# Mutating a nanobody against a GAF domain-containing protein

Target, a GAF domain-containing protein from Bacteroidota (possibly one domain of it): MSVPNKYPVPENEALRLKALDAYNIIDTMAENEYDCITRIAAHICNTPVSLISLLDQNRQWFKSSYGFKIAETPREYSFCNSTIMDGQSILIVPDLRVDKRFSDNPLVKGEPNVVFYAGAPLITPEGYVLGSICVLDDQVRTLDENQIATMMALSQQVVTQLELRLCPYSIARYENAGLEYSGS

Starting nanobody, numbered sequentially along the chain: QVQLQESGGGLVQPGGSLTLSCAASGYTRHLNAMGWFRQAPGKENEGVAAIWRIGGSPTYADSVKGRFTISRDNAKDTVYLRMNSLKPEDTAIYYCASGEGGGLDPDEYDYWGQGTQVTVSS

A model of the two together, with the target as the first chain:
């Protein structure tokens, strides 16, 4: 008999968390490579917020945030919990307030009163979905074909940046400089 | 092109109240922060209060905490500064600003209004 989660959890969650941990990305400093991607997403989608959200076991942690000053939330607050369940396509929620999955979410019912979410999944080459690149708005929205294609392309670029951290040269550089992969 | 127009300044006695408005127009959807700044004669521009369009709590300078309240009306693209318990040292030209980042650092703001004078009589 299993205890129900407050949010959906993929069947491969234990392996997904291992894959995330292998990148040594959580709690690292801001990096221009990721911040450029969120800036592009916000501009192309014309939204006040874009985030690169990584779903750890108990929290959603933002590797990059455009227009959002919060560095992390509890895992259960993340709209991205639903994005990682499908894992293959962008999740677009035009109005979070009327979606049964999200209408009771603290970020929707209270400040910052988010209304619109669109999140493209961050899919590793092995098929693990680590989180999303997303855009948020305080108005009812949708995205056109160009914006959707852009979000999916940007999600691939985020994964490329993550994969570069696994390169032997990159690992040796971190070790030689005394940097911790788990972040500081 | 973003344009900002302040209003609501004026002359008020110490202890009085004023509410400033800043209407934004033009291409505004990706601008995530709006703030109020002030400049008294012979002094540098200082941050007073800032608010994010989405995400984050308002920020205030220590000198105005508890007296000033920043708020926004998303439907009108308008930001307000309610100023209570005004003091002579609050006398300044108040500027509305907008940008991608936030807080009280004027260097993080790209668009500026013309300013509105607030005078607190001594």
């Amino acid at each position: 008999m299993s205890v129900p989660n407050k949010y959906p959890v993929p069947e491969n969650e234990a392996l997904r968390l291992k894959a995330l941990d292998a990148y040594n990305i959580i709690d690292t400093m801001a990096e221009n490579e990721y911040d450029c991607i969120t800036r592009i997403a916000a501009h192309i989608c014309n939204t006040p917020v874009s985030l690169i959200s990584l779903l750890d076991q108990n929290r959603q942690w933002f590797k990059s945030s455009y227009g959002f000053k919060i560095a992390e939330t509890p895992r259960e607050y993340s709209f991205c919990n639903s994005t990682i369940m499908d894992g293959q396509s962008i999740l677009i929620v035009p109005d979070l307030r009327v979606d049964k999955r999200f209408s009771d979410n603290p970020l929707v019912k209270g400040e910052p009163n988010v209304v619109f979410y669109a999140g493209a999944p961050l899919i590793t080459p092995e098929g693990y979905v680590l989180g999303s690149i997303c855009v948020l708005d305080d108005q009812v929205r949708t995205l056109d074909e160009n914006q959707i294609a852009t979000m999916m392309a940007l999600s691939q670029q985020v994964v490329t940046q993550l994969e570069l951290r696994l390169c032997p040269y990159s690992i040796a550089r971190y070790e030689n400089a005394g940097l911790e992969y788990s972040g500081s | 092109q973003v344009q900002l127009q302040e209003s609501g300044g004026g002359l008020v006695q110490p202890g009085g109240s004023l509410t400033l408005s800043c209407a934004a127009s033009g291409y505004t959807r990706h601008l995530n922060a709006m703030g109020w700044f002030r400049q008294a004669p012979g002094k540098e521009n200082e941050g007073v209060a800032a608010i994010w369009r989405i995400g984050g709590s308002p920020t205030y300078a220590d000198s105005v905490k508890g007296r000033f309240t920043i708020s926004r009306d998303n439907a009108k693209d308008t930001v307000y500064l309610r100023m209570n318990s005004l003091k002579p040292e609050d006398t300044a030209i108040y500027y509305c600003a907008s940008g991608e980042g936030g807080g009280l650092d004027p260097d993080e703001y790209d668009y500026w209004g013309q300013g509105t004078q607030v005078t607190v009589s001594s």

All structures and binding outcomes here are computed predictions, not measurements.

1. R29Y+I54K made the starting nanobody less likely to bind, by the model. Arg29 in CDR1 had formed salt bridges with target Asp137 and Asp138, while Ile54 in CDR2 had rested against a patch including target Pro48, Val49 and Val114. Putting a charged lysine on those nonpolar residues may have been costly, but the mutant could not be placed reliably, and neither mutation could be blamed alone.

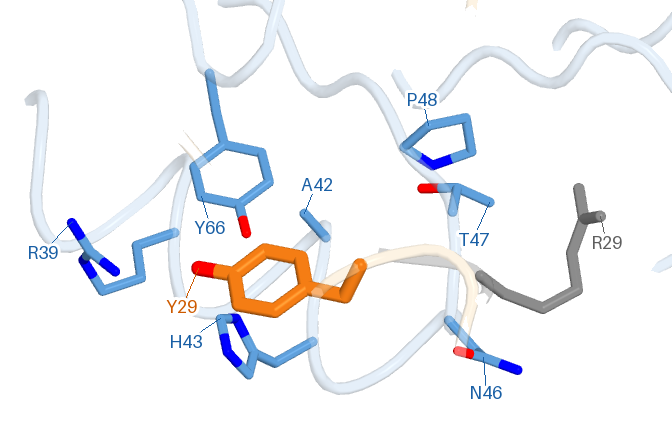
R29Y overlaid on the earlier pose, with the old side chain gray, the new one orange and target residues, including His43, Asn46 and Tyr66, blue. The close-ups each come from a single predicted structure, whose polar contacts are dashed; the description keeps to bonds found in a majority of the models.

2. R29S left the modelled interaction about as strong as at the start and was not kept. Serine is too short and neutral to reproduce arginine's salt bridges, which suggested that they were dispensable. The mutant's pose was uncertain, however, so its contacts offered no explanation.

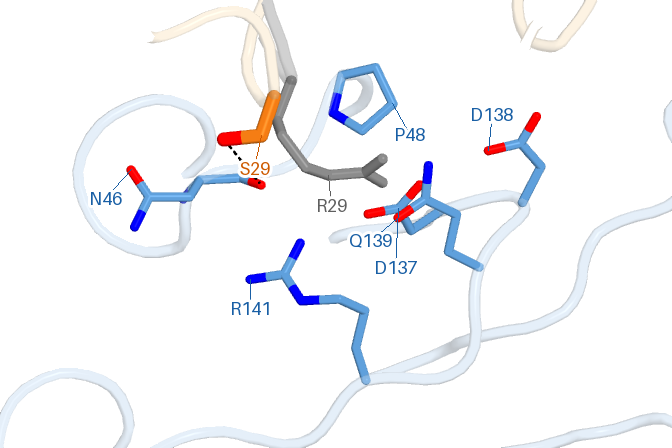
R29S beside target Asn46, Asp137, Asp138 and Gln139.

3. With G102W, the model found binding about as likely as before, and the starting design stayed. Gly102 in CDR3 had made no lasting contact, whereas tryptophan lay against target Phe68 and Lys69. Binder Ile54 also reached target Leu136, but framework Asn74 lost its hydrogen bond to target Asp138, perhaps offsetting the added packing.

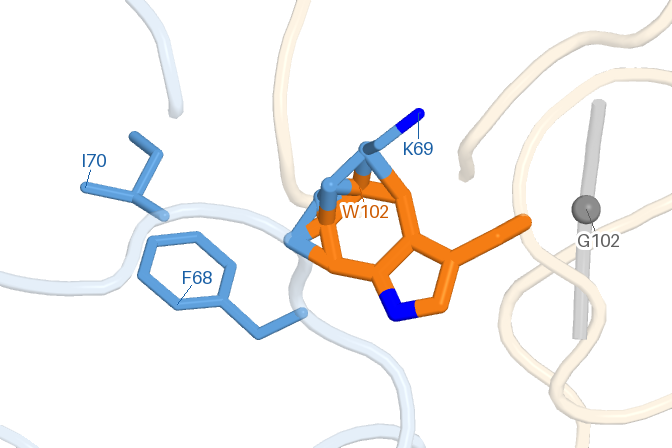
G102W with target Phe68, Lys69 and Ile70.

4. G102D made the modelled interaction far stronger, and this mutant became the best design so far. The aspartate formed a salt bridge with target Lys69. Elsewhere, binder Arg29 gained packing against target Asp137, and binder His30 a backbone hydrogen bond to target Asn46. Since tryptophan had reached the same lysine without benefit, complementary charge probably mattered more here than bulk.

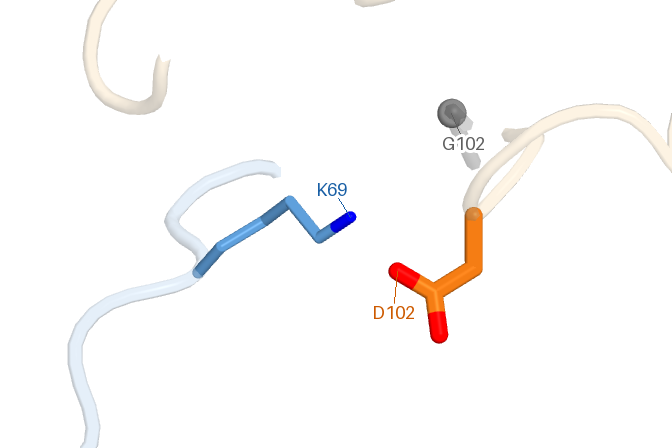
G102D with target Lys69.

5. Adding H30K+L31T to the G102D design made it far less likely to bind, by the model. Binder His30 had touched target His43 and made backbone hydrogen bonds to target Asn46 and Tyr66; Leu31 had no steady partner but may have supported the shape of CDR1. No reliable pose emerged to show what had changed, and the pair was dropped.

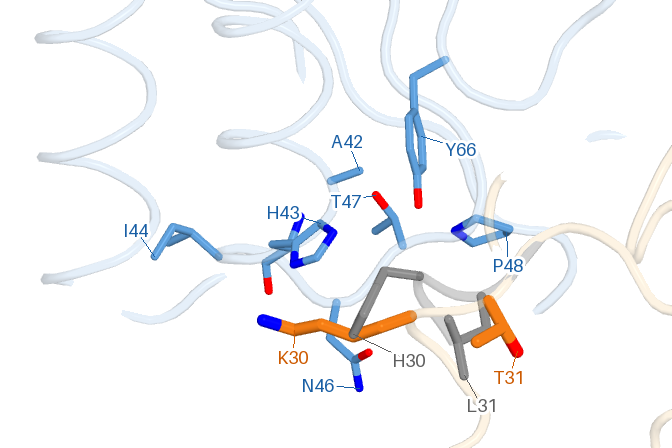
H30K+L31T overlaid on the earlier pose, near target His43, Asn46 and Tyr66.

6. T28V weakened the modelled interaction and was set aside. Binder Thr28 had only grazed target Asn46, while valine packed against both Asn46 and Pro48. The neighboring Arg29, however, lost its hold on Asn46 and its packing on target Asp137, and engaged target His43 and Tyr66. That rearrangement may have cost more than was gained, even with a new salt bridge from binder Arg53 to Asp137.

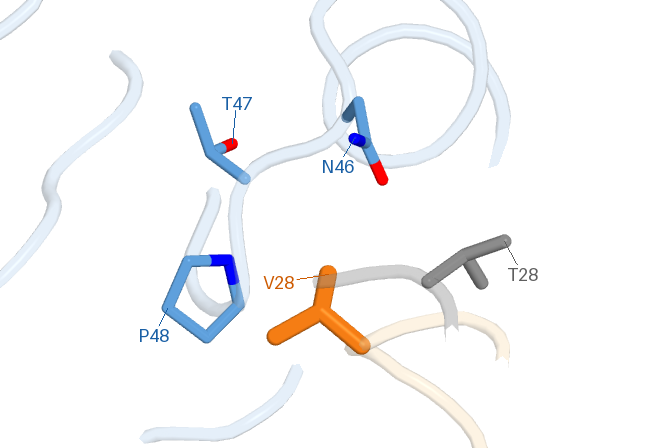
T28V beside target Asn46, Thr47 and Pro48.

7. The H30G mutant was less likely to bind, by the model, so histidine stayed. Glycine kept none of the contacts with target His43, Asn46 and Tyr66. Binder Arg29 also lost its backbone hydrogen bond to Asn46 and its contacts with target Asp137, although binder Asn32 gained a hydrogen bond to the backbone of target Pro48. A side chain at position 30 appeared to steady the surrounding loop.

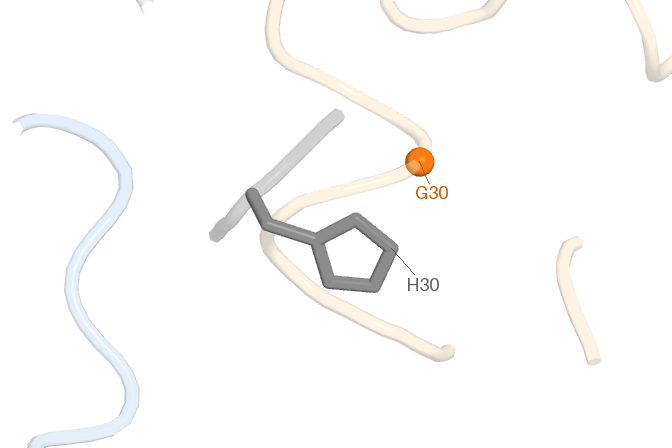
H30G with the old binder overlaid on the new pose and no target residue near enough to draw.

8. R29H made no appreciable difference to the modelled interaction and was not adopted. Histidine gave up the salt bridges to target Asp137 and Asp138, but hydrogen-bonded to Asp137 and still packed against target Asn46 and Gln139. It also removed a positive charge from beside target Arg141, so reduced repulsion may have balanced the lost attraction.

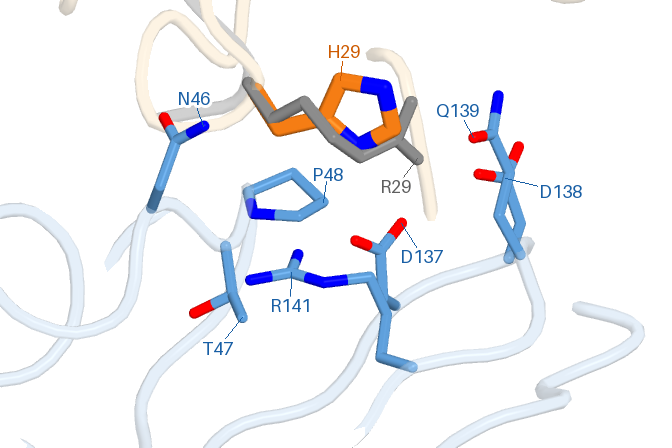
R29H among target Asn46, Asp137, Gln139 and Arg141.

9. With R29Y+W52L, the modelled interaction got far weaker, and the pair was rejected. Binder Arg29 had paired with the target's aspartates, and Trp52 in CDR2 had covered target Gly67 and Lys69; the new contacts could not be modelled with confidence. Both mutants containing R29Y had now fared worse, casting suspicion on the tyrosine without isolating it.

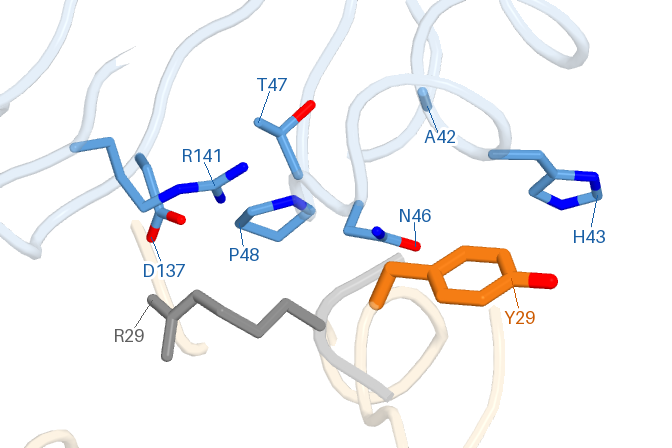
R29Y near target Asn46, Asp137 and Arg141.

10. G55I lowered the predicted likelihood of binding and was discarded. Gly55 in CDR2 had just brushed target Phe68 and Pro112, and isoleucine packed against both, as well as target Ile70. These added contacts did not explain the result. Possibly the loop needed a backbone conformation that glycine adopts easily and a branched residue does not.

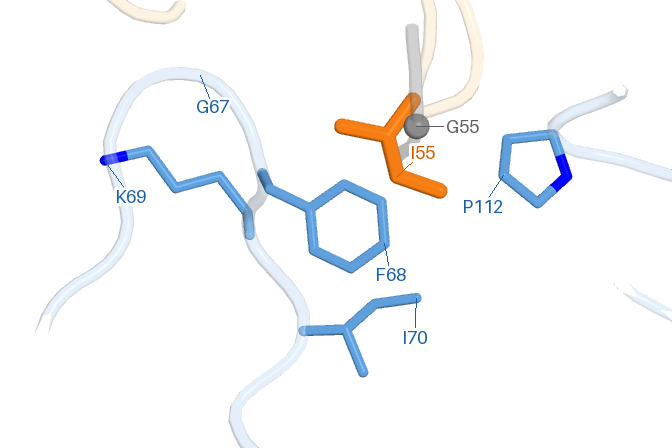
G55I with target Phe68, Ile70 and Pro112.

11. H30Y was more likely to bind, by the model, and joined G102D in the best design so far. Like histidine, tyrosine lay against target His43 and made backbone hydrogen bonds to target Asn46 and Tyr66. The unchanged partners left the gain unexplained, though a larger aromatic ring may have fitted that surface more closely.

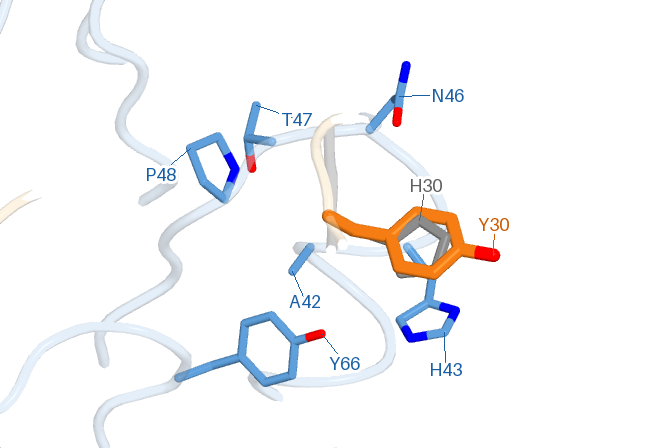
H30Y beside target Ala42, His43, Asn46 and Tyr66.

12. W52L on its own strengthened the modelled interaction and was carried forward. Leucine kept tryptophan's contacts with target Gly67, Phe68 and Lys69. Binder Ser57 gained a backbone hydrogen bond to Lys69 and binder Tyr30 packed against target Asn46, although binder Asp102 lost its salt bridge and Asn74 its packing on target Asp138. The smaller side chain may have let the loops settle better. This result also pointed further toward R29Y as the liability in mutant 9, though that mutant had lacked Tyr30.

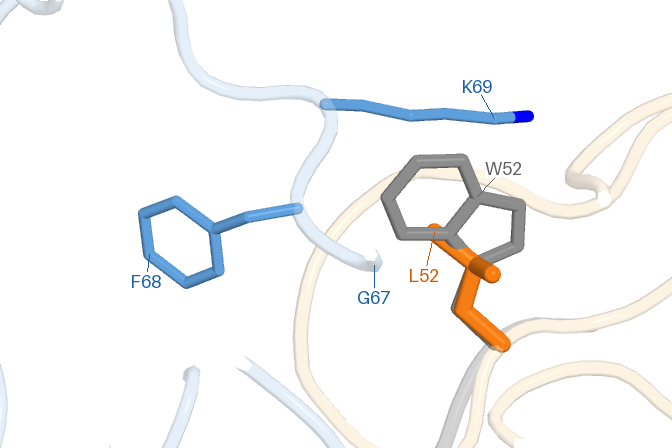
W52L with target Gly67, Phe68 and Lys69.

13. Y30R+I54F left the nanobody far less likely to bind, by the model, and neither mutation was kept. Arg30 lost tyrosine's contacts with target Ala42 and Asn46. Binder Arg29 and Asn32 lost hydrogen bonds to target Asn46 and Pro48, respectively, while binder Tyr27 took up contact with Asn46. Phe54 touched the same residues as isoleucine, so the visible disruption lay in CDR1, but crowding by the larger ring could not be excluded.

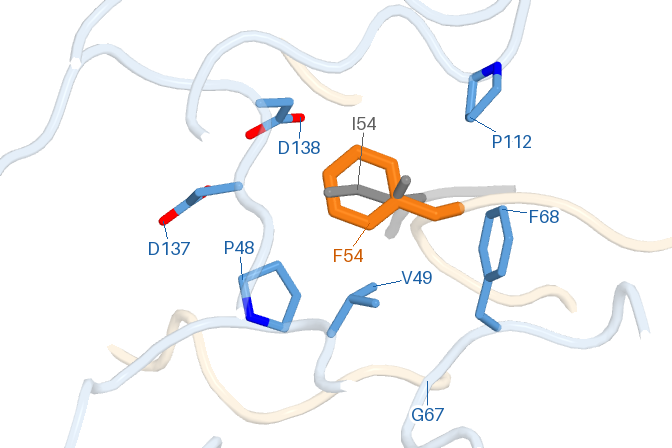
I54F among target Pro48, Val49, Phe68 and Pro112.

14. N32S+G103Q gave a stronger modelled interaction, and both entered the best design so far. Binder Ser32 kept asparagine's hydrogen bond to the backbone of target Pro48 while shedding its packing against Pro48 and Gly67. Gln103, like the glycine before it, had no steady target contact, but the adjacent Asp102 regained its salt bridge to target Lys69. That recovery may explain the gain, and either mutation could have caused it.

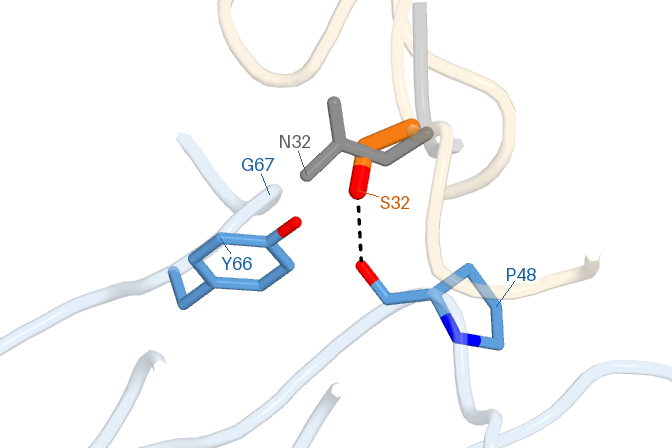
N32S near target Pro48, Tyr66 and Gly67.

15. The T28K+Y30W mutant was about as likely to bind as the best design so far, by the model, and did not replace it. Lys28 made only glancing contact with target Asn46, as threonine had. Trp30 preserved the packing against target Ala42, His43 and Asn46 but lost the backbone hydrogen bond to Asn46. The site seemed able to accommodate another large aromatic ring.

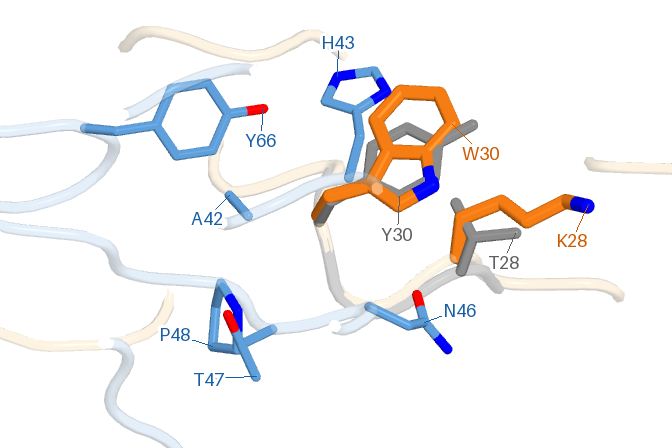
T28K+Y30W beside target Ala42, His43 and Asn46.

16. After E100K, the modelled interaction got weaker, so glutamate was retained. Glu100 in CDR3 had formed a salt bridge with target Arg39 and hydrogen bonds with target His43 and Tyr66. Lysine kept only the packing against Tyr66. It can neither pair with arginine nor accept hydrogen bonds through its charged tip, which probably accounted for the decline.

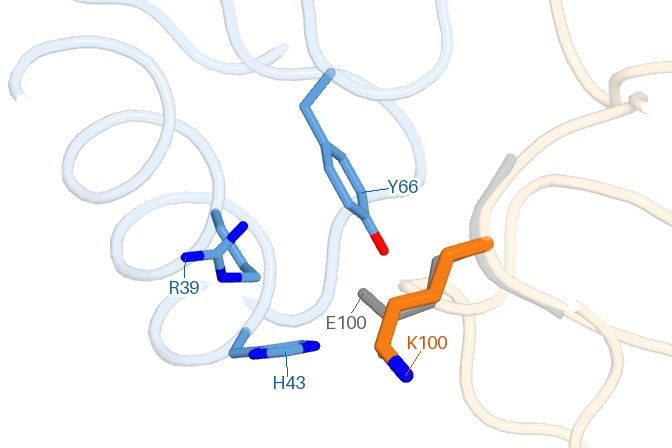
E100K with target Arg39, His43 and Tyr66.

17. Y30F+T59V, which removed a hydroxyl group at each position, made binding less likely by the model and was dropped. Phe30 no longer reached target Ala42, and Val59 in CDR2 lost threonine's hydrogen bond to target Lys69. Binder Tyr27 gained contacts, but Arg29 lost some and Arg53 lost its salt bridge to target Asp138. Either hydroxyl might have mattered.

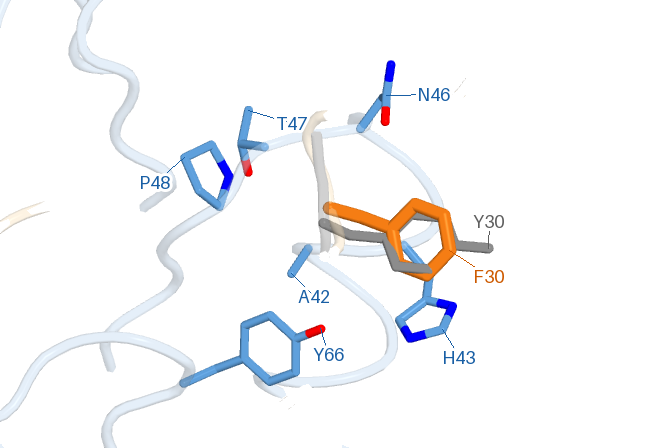
Y30F near target Ala42, His43 and Asn46.

18. T59L weakened the modelled interaction and was not kept. Leucine hardly reached target Lys69, to which binder Thr59 had hydrogen-bonded. Both nonpolar replacements had now lost that bond, and this single mutation supported the inference that the threonine hydroxyl was useful.

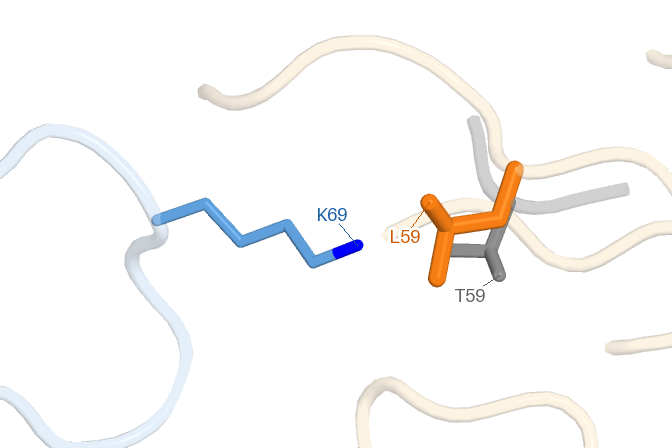
T59L with target Lys69.

The best design overall was mutant 14, carrying H30Y+N32S+W52L+G102D+G103Q. By the model, it was far more likely to bind than the starting nanobody, and its interface was predicted with confidence.

Final sequence: QVQLQESGGGLVQPGGSLTLSCAASGYTRYLSAMGWFRQAPGKENEGVAAILRIGGSPTYADSVKGRFTISRDNAKDTVYLRMNSLKPEDTAIYYCASGEGDQLDPDEYDYWGQGTQVTVSS

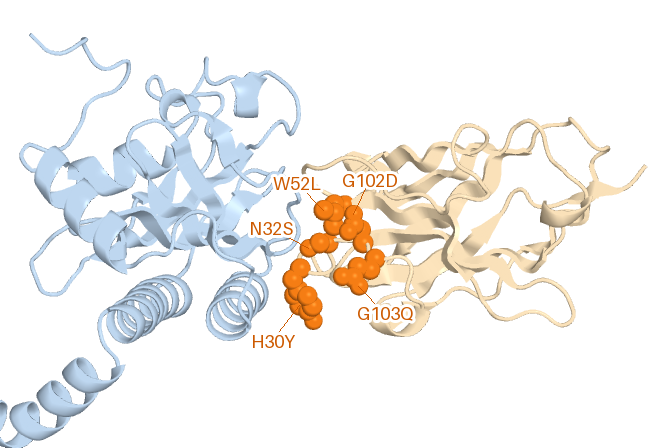
The final complex, with the target pale blue, the binder pale orange and the side chains that differ from the start as orange spheres.

Against this target, the predictions favored acidic residues in CDR3, with Glu100 facing target Arg39 and Asp102 facing target Lys69. In CDR1 they favored an aromatic residue at 30, particularly tyrosine, against target Ala42, His43 and Asn46. A small polar Ser32 sufficed to bond to the backbone of target Pro48, though it was tested only with Gln103. Binder Arg29 made extensive contacts, yet serine or histidine did about as well.

In CDR2, the predictions favored leucine over tryptophan at 52, glycine at 55 and a hydrogen-bonding threonine at 59. Ile54 covered the target's nonpolar patch around Pro48 and Val49, while binder Arg53 and Asn74, never mutated, held target Asp138.

The modelled results argued against a positive charge at 100, glycine at 30, valine at 28, isoleucine at 55 and nonpolar residues at 59. On the weaker evidence of paired mutations, they also disfavored tyrosine at 29, basic residues at 30, and lysine or phenylalanine at 54. Overall, matched charges and a well-seated CDR1 seemed to serve predicted binding better than extra packing alone.